# Mutations in an antibody Fv directed at a fungal Cx9C protein

The target was mitochondrial Cx9C motif-containing protein 4 from leotiomyceta, possibly a single domain of it. Its binding site combined helical surfaces with neighboring loops and carried both nonpolar and charged side chains. All structures and binding outcomes below were computed, and none was measured experimentally.

Target sequence: MPLKNDIATEQPCHSKACAIQDCLAKNNYSEEKCRSQVDALYDCCNAFYEKNGDDATSVSCPKAHLLRLKMKQRSEERQA

Starting Fv: VH: EVQLVESGGGLIQPGGSLRLSCAASGFLLIDYEMSWVRQAPGKGLEWVSVIEEDGSTYYADSVKGRFTISRDNSKNTLYLQMSSLRAEDTAVYYCARIIFHIFPYWGQGTMVTVSS VL: DIQMTQSPFTLSASVGDRVTITCRASQSIYSYLNWYQQKPGKAPKLLIYAASRLDSGVPSRFSGSESGTDFTLTISSLQPEDFATYYCQQTYSLPYTFGQGTKVEIK

Here is the predicted structure of the unmutated complex.
Amino acid sequence: MPLKNDIATEQPCHSKACAIQDCLAKNNYSEEKCRSQVDALYDCCNAFYEKNGDDATSVSCPKAHLLRLKMKQRSEERQA
Amino acid sequence: EVQLVESGGGLIQPGGSLRLSCAASGFLLIDYEMSWVRQAPGKGLEWVSVIEEDGSTYYADSVKGRFTISRDNSKNTLYLQMSSLRAEDTAVYYCARIIFHIFPYWGQGTMVTVSS
Amino acid sequence: DIQMTQSPFTLSASVGDRVTITCRASQSIYSYLNWYQQKPGKAPKLLIYAASRLDSGVPSRFSGSESGTDFTLTISSLQPEDFATYYCQQTYSLPYTFGQGTKVEIK
Repeated sequence: MPLKNDIATEQPCHSKACAIQDCLAKNNYSEEKCRSQVDALYDCCNAFYEKNGDDATSVSCPKAHLLRLKMKQRSEERQA
Repeated sequence: EVQLVESGGGLIQPGGSLRLSCAASGFLLIDYEMSWVRQAPGKGLEWVSVIEEDGSTYYADSVKGRFTISRDNSKNTLYLQMSSLRAEDTAVYYCARIIFHIFPYWGQGTMVTVSS
Repeated sequence: DIQMTQSPFTLSASVGDRVTITCRASQSIYSYLNWYQQKPGKAPKLLIYAASRLDSGVPSRFSGSESGTDFTLTISSLQPEDFATYYCQQTYSLPYTFGQGTKVEIK
């Protein structure tokens, strides 16, 4: 699903958030087993904030400052 | 494995104060939203408070100004400081972990009784 | 605040019956609705997330559906172990409110 279309919908990034919930439920809510889905949501949410500003909101997205913290943590895990 | 163990409940007089603890194991508290949910005897569930990963806190109107949620990351422990307690605060208090809008893990609760 | 109006408050049914429990949200919550089962003396147990998705290990006789702001939990063939109280919860916006609960009693 194209990232641009996802951020322009009535529920920005909703499909990415649903994918995470489904993955977590299948994997005892272990986030590390769902990292690709989490990264996909974070990329979608980052694009949403780049387009709409940090004061915009989507229920599917962490607030902008938390998102950036989480993306940094994920980047550091990938380098390790 | 994820475990949440509440403690600190007991009998207290109206107007008193009490601090509840929730010891977490199997994960780091700082990485998750954490919540308190209470249930008065014979009644339904009532959301009480949440602390987000960045430390932001939110409260139900019924407890604002009287309860404070906090955490000690070095002890991996969540707290609920309760003050100005009323009879209607009598309940079992559960801590719960939130992940992506789901509350999959709950403690077994600690009982608070506010009675003269 | 989003109110969750749950009905019925109490339901009596026989083993094998189809049981339906309803929650109505006071505004749109999309699919941000969870269902829980709670037995006496125990913490709530998650059954359904996202209105219709079964948590792992939950029997297939449980299902959830939504239409607008109306949400339904269905037990297709009630079993003795389904005697419990059921709660809906919205997680769309703070405060994350619960319905009042439905106690299911098996005749």

Residues were numbered sequentially along each chain, without an antibody numbering scheme, and binder residues are marked VH or VL. Each mutant was built from and compared with the best design at that point, called the reference.

## 1. VH D54->N

According to the prediction, VH D54->N made the binder worse at holding the target. The CDR-H2 aspartate had formed a salt bridge with target K63, whereas the neutral asparagine only grazed target L66. VH E52 and VH S56 also lost their bonds to K63, although VH Y58 gained one. The charge probably helped hold the lysine against this loop.

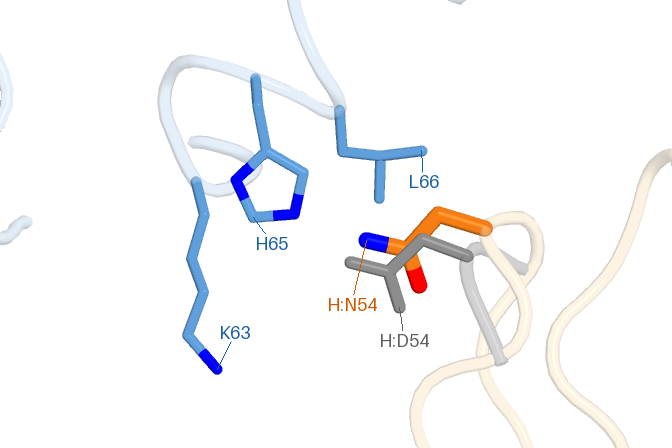
Close-up of VH D54->N with target K63, H65 and L66, showing the old side chain in gray, the new one in orange and target residues in blue. The close-ups each come from a single predicted structure, whose polar contacts are dashed; only those that persist from model to model count as bonds in the text.

## 2. VH S56->D/VL S31->D

The VH S56->D/VL S31->D mutant was predicted to bind more avidly than the reference. In CDR-H2, VH D56 turned a hydrogen bond with target K63 into a salt bridge. In CDR-L1, VL D31 hydrogen-bonded to target H14, where serine had made no stable contact, and VL Y32 now packed against H14. Either mutation could have supplied the gain, and both were carried forward.

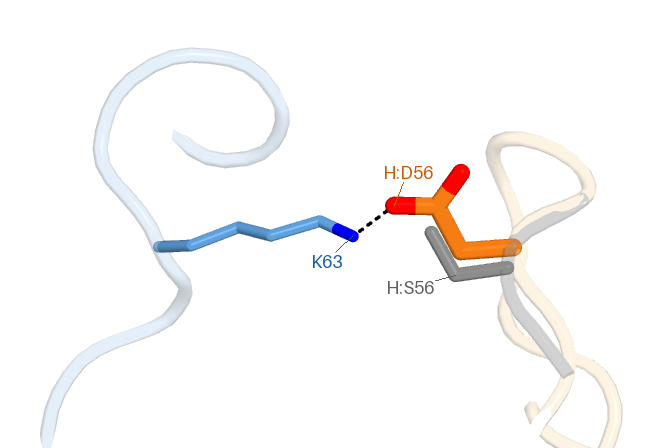
Close-up of VH S56->D with target K63.

## 3. VL R53->N/D55->Y

VL R53->N/D55->Y appeared in the model to impair binding severely. In CDR-L2, VL R53 had formed a salt bridge with target D22, and VL D55 had hydrogen-bonded to and packed against target Y29. The mutant could not be placed reliably, so its contacts were unknown. Lost charge pairing and crowding by the new ring were both possible causes.

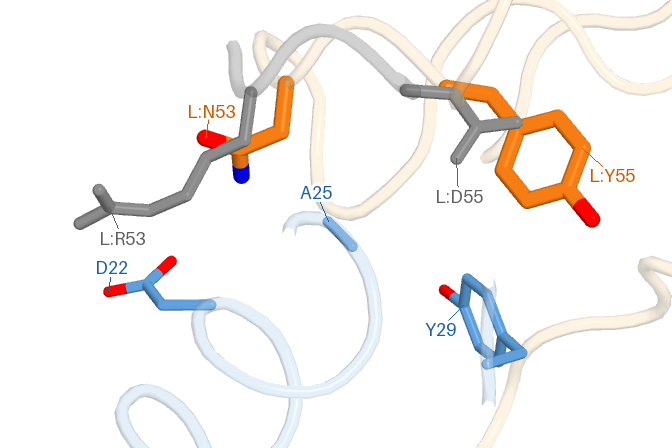
Close-up of VL R53->N/D55->Y with target D22, A25 and Y29.

## 4. VL D31->Y/Y49->L

For VL D31->Y/Y49->L, predicted binding was down. VL Y31 packed against target H14 and C18 but gave up the hydrogen bond to H14. In the framework, VL L49 still lay against target Q21 and A25 but lost the tyrosine's packing and hydrogen bond with target D22. VL R53 also came close to the like-charged target K26. The added nonpolar contact apparently did not compensate for these changes.

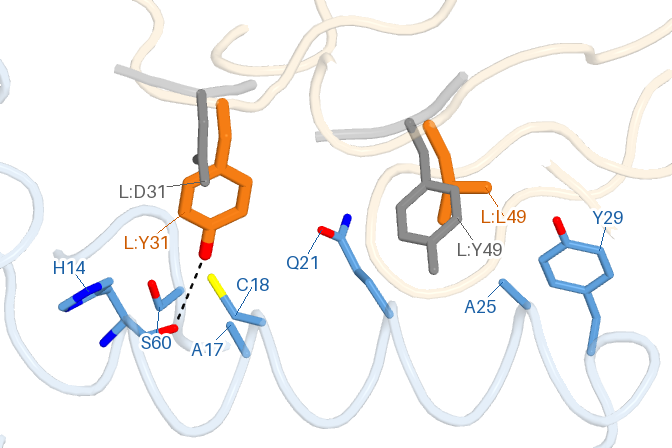
Close-up of VL D31->Y/Y49->L with target H14, C18, Q21, A25 and Y29.

## 5. VL L94->I

VL L94->I was expected to leave complex formation unaffected. Neither side chain made a stable target contact from this CDR-L3 position, which probably explained the tolerance. The mutation was not retained.

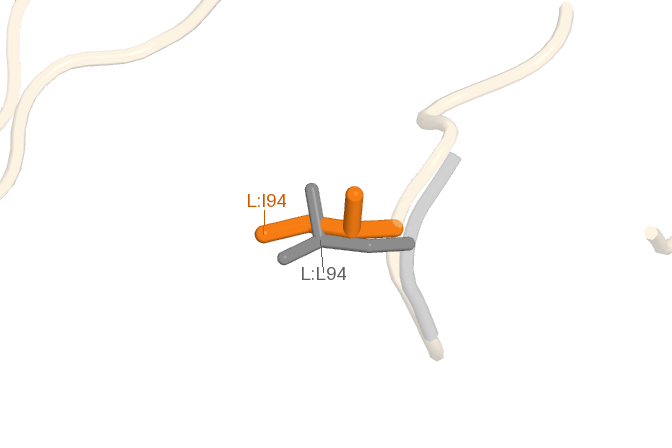
Close-up of VL L94->I, with no target residue near enough to be drawn.

## 6. VL Y32->W

With VL Y32->W, predicted affinity rose. The CDR-L1 tyrosine had packed against target H14 and V59 and hydrogen-bonded to target S60. Tryptophan kept that packing, extended it to S60 and hydrogen-bonded to target Q11 instead. The broader ring probably covered this surface more fully while still offering a hydrogen-bond donor. This mutant became the reference.

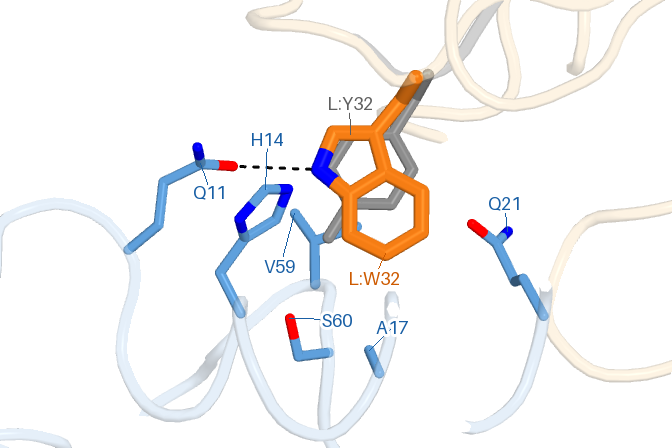
Close-up of VL Y32->W with target Q11, H14, V59 and S60.

## 7. VH Y58->L/I102->F

The prediction indicated that VH Y58->L/I102->F weakened the hold on the target. VH L58 lost the tyrosine's marginal contact with target K63, while VH F102 in CDR-H3 packed against target Q21 and Y29, as isoleucine had. New contacts formed with target E31, but VH R97 lost its hydrogen bond to the Y29 backbone, and VL W32 no longer packed against target S60. The larger ring may have displaced its neighbors.

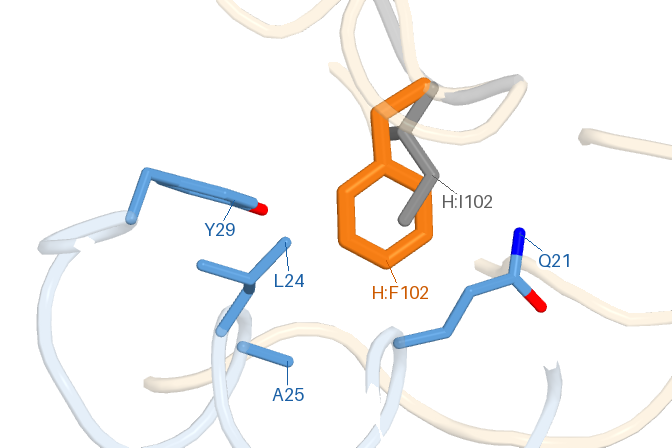
Close-up of VH I102->F with target Q21, L24, A25 and Y29.

## 8. VH I102->T/VL W32->R/Y49->F

The VH I102->T/VL W32->R/Y49->F mutant was expected to bind far less avidly than the reference. The smaller VH T102 only brushed target Q21 and Y29. VL R32 kept target V59 and hydrogen-bonded to Q21, but lost target Q11, H14 and S60. VL F49, lacking the hydroxyl, lost target D22. With contacts thinned at every mutated position, the cost could not be apportioned.

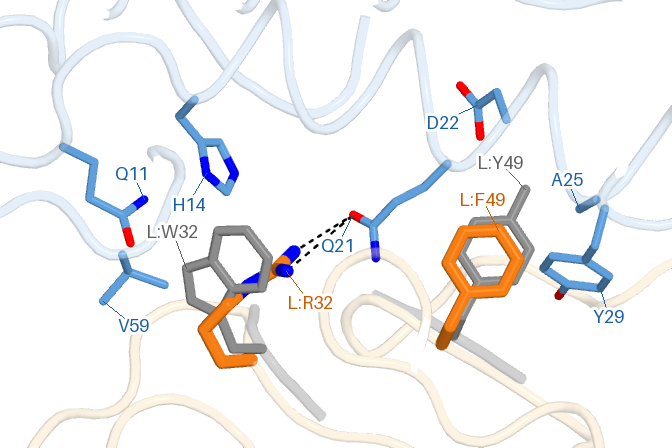
Close-up of VL W32->R/Y49->F with target Q11, H14, Q21, D22 and V59.

## 9. VL D55->N

VL D55->N appeared to have no effect on modelled binding and was not retained. Asparagine preserved both the hydrogen bond and the packing with target Y29. A small polar side chain therefore seemed sufficient beside this uncharged partner.

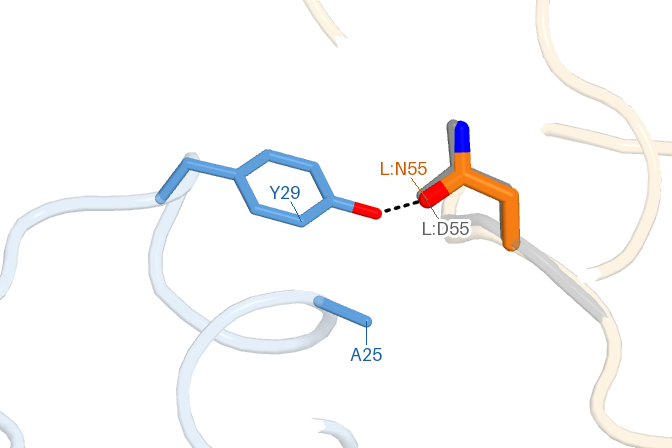
Close-up of VL D55->N with target A25 and Y29.

## 10. VL W32->R

For VL W32->R alone, predicted binding was sharply down. Arginine retained packing against target V59 but lost H14, S60 and the hydrogen bond to Q11. VL Y30 also lost a hydrogen bond to target E10. A flexible, charged chain was probably a poor substitute for a flat aromatic surface, and this mutation could have accounted for much of the loss in mutant 8.

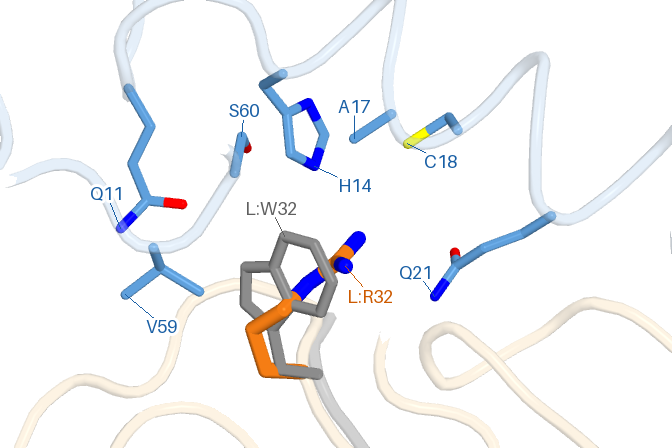
Close-up of VL W32->R with target Q11, H14, V59 and S60.

## 11. VH D56->T/VL Y49->E

In the model, VH D56->T/VL Y49->E strongly disfavored complex formation. VH T56 reduced the salt bridge with target K63 to a hydrogen bond. VL E49 kept target Q21 and hydrogen-bonded to target Y29, but lost D22 and A25. Replacing an aromatic ring with a carboxylate near the acidic D22 was a plausible cause, though it was not tested alone.

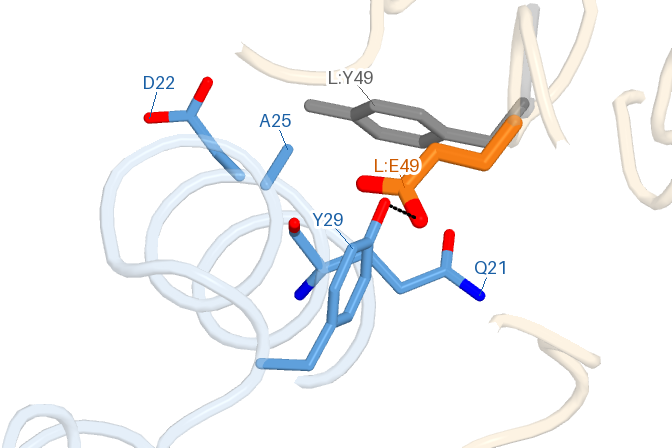
Close-up of VL Y49->E with target Q21, D22, A25 and Y29.

## 12. VL Y49->W/R53->N

With VL Y49->W/R53->N, computed affinity fell. VL W49 preserved the packing against target Q21, D22 and A25 but not the hydrogen bond to D22, and VL N53 lost the salt bridge to the same residue. Packing alone apparently could not replace polar partners for this aspartate.

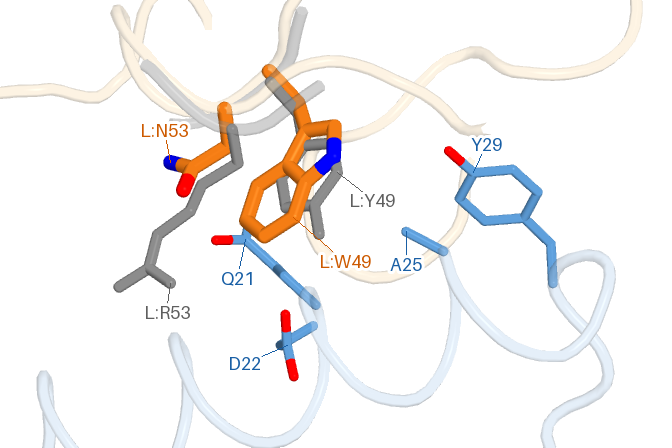
Close-up of VL Y49->W/R53->N with target Q21, D22, A25 and Y29.

## 13. VH E33->D/F100->W/VL T91->V

According to the prediction, VH E33->D/F100->W/VL T91->V made the binder better at holding the target. In CDR-H3, VH F100 had occupied a hydrophobic patch formed by target I20, L24, V38 and L41, with a backbone hydrogen bond to Q21. Tryptophan kept these contacts, reached target Y42 and P62, and hydrogen-bonded to target E31. Neither VH D33 nor VL V91 made a stable target contact. The contacts pointed toward the tryptophan, but no mutant isolated it, and all three mutations were carried forward.

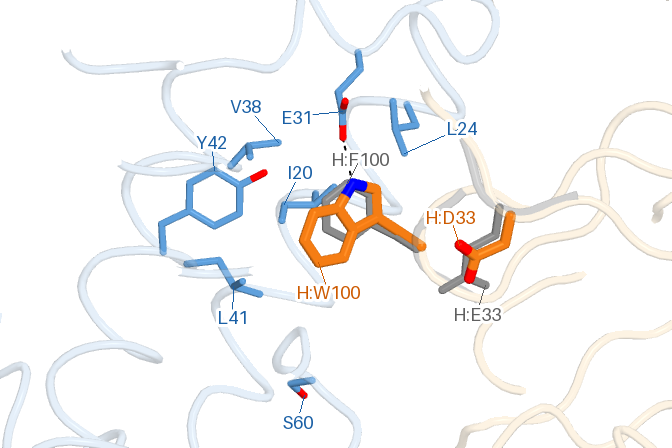
Close-up of VH E33->D/F100->W with target I20, L24, E31, V38, L41 and Y42.

## 14. VH Y105->K/VL D31->R/Y92->D

The VH Y105->K/VL D31->R/Y92->D mutant was predicted to bind about as well as the reference and was not retained. VH K105 lost target N28 and Y29, VL R31 lost the hydrogen bond to target H14, and VL D92 only skimmed target Q11 and V59. New contacts, including VH H101 with V59 and VL Y30 with H14, may have compensated, but the contacts did not fully explain the result.

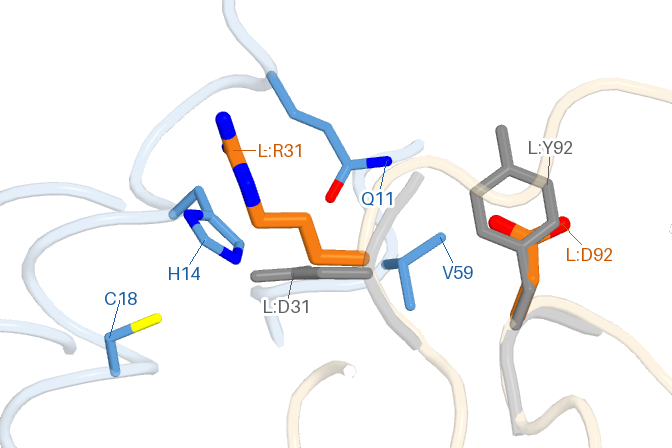
Close-up of VL D31->R/Y92->D with target Q11, H14, C18 and V59.

## 15. VH D56->T/VL Y30->A/S56->T

VH D56->T/VL Y30->A/S56->T appeared to leave modelled binding unchanged and was not retained. VH T56 again formed only a hydrogen bond with target K63, and VL A30 gave up packing against target E10 and Q11. VL T56 gained a hydrogen bond to the target A25 backbone, possibly offsetting these losses. The tolerance of VH T56 here suggested that VL E49 had been the greater liability in mutant 11.

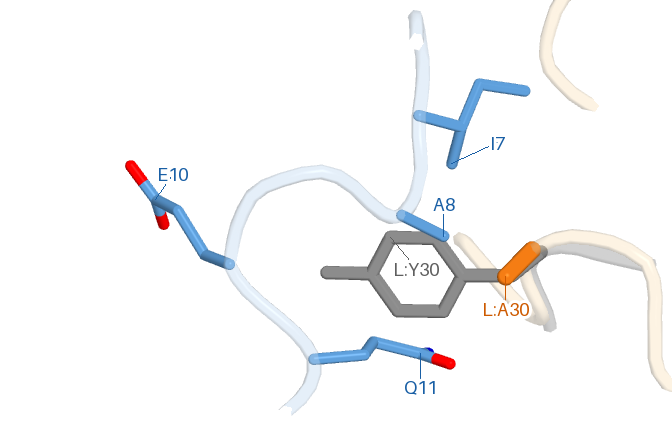
Close-up of VL Y30->A with target I7, A8, E10 and Q11.

## 16. VH P104->F/VL R53->K

For VH P104->F/VL R53->K, predicted binding was down. VH F104 still packed against target Y29, and VL K53 kept the salt bridge with target D22. However, VH R97 and VH Y105 lost their hydrogen bonds to the backbone of target Y29 and N28, respectively, and VL Y49 lost packing against D22. The compact, rigid proline may have helped position CDR-H3 against this target loop.

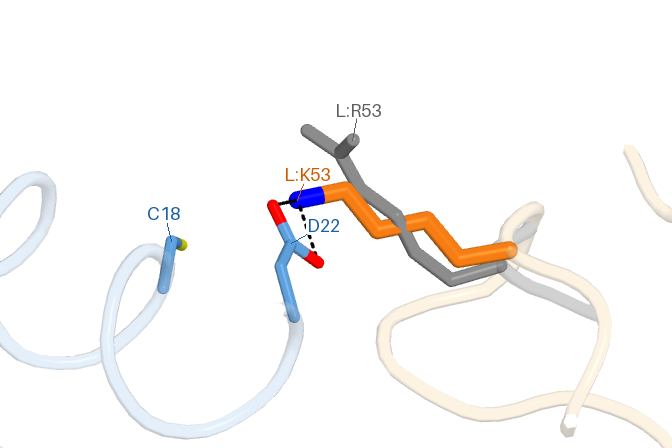
Close-up of VL R53->K with target C18 and D22.

## 17. VH P104->W/VL R53->N

VH P104->W/VL R53->N was expected to disfavor complex formation. VH W104 packed against target Y29, but the same hydrogen bonds to the N28 and Y29 backbone disappeared, again suggesting that a bulky ring disturbed the loop. VL N53 lost the salt bridge to target D22, and VH W100 no longer reached target P62.

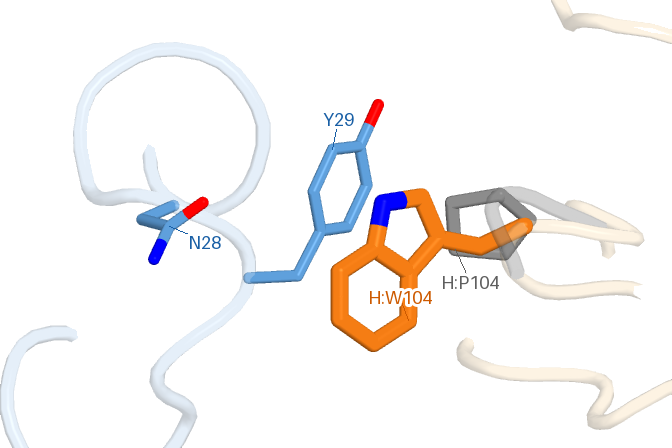
Close-up of VH P104->W with target N28 and Y29.

## Final design and preferences of the target

Mutant 13 was the best overall, carrying VH E33->D/S56->D/F100->W and VL S31->D/Y32->W/T91->V. It was predicted to bind far better than the starting Fv, with a confidently modelled interface.

Final Fv: VH: EVQLVESGGGLIQPGGSLRLSCAASGFLLIDYDMSWVRQAPGKGLEWVSVIEEDGDTYYADSVKGRFTISRDNSKNTLYLQMSSLRAEDTAVYYCARIIWHIFPYWGQGTMVTVSS VL: DIQMTQSPFTLSASVGDRVTITCRASQSIYDWLNWYQQKPGKAPKLLIYAASRLDSGVPSRFSGSESGTDFTLTISSLQPEDFATYYCQQVYSLPYTFGQGTKVEIK

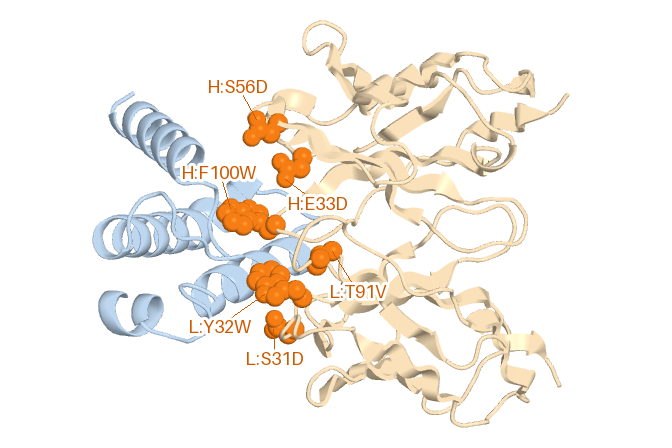
The whole final complex, with the target in pale blue, the binder in pale orange and side chains that differ from the start as orange spheres.

The predictions favored large aromatic side chains at VH 100, in the hydrophobic patch around target L24 and V38, and at VL 32, against target H14, V59 and S60. Tryptophan served at both, although only VL W32 was tested alone. They also favored an acidic CDR-H2 facing target K63 and K70, with better evidence for VH D54 than for VH D56.

Target D22 was best matched by VL Y49 and VL R53. Target Y29 was accommodated by VH I102, VH P104 and a small polar residue at VL 55. These preferences rested mostly on combined mutations. VL 94 tolerated a conservative change, and VL 30, 31 and 92 and VH 105 could be altered in some combinations.

The predictions argued against neutralizing VH D54, placing arginine at VL 32 or glutamate at VL 49, stripping target D22 of its polar partners, and crowding target Y29 with bulky rings.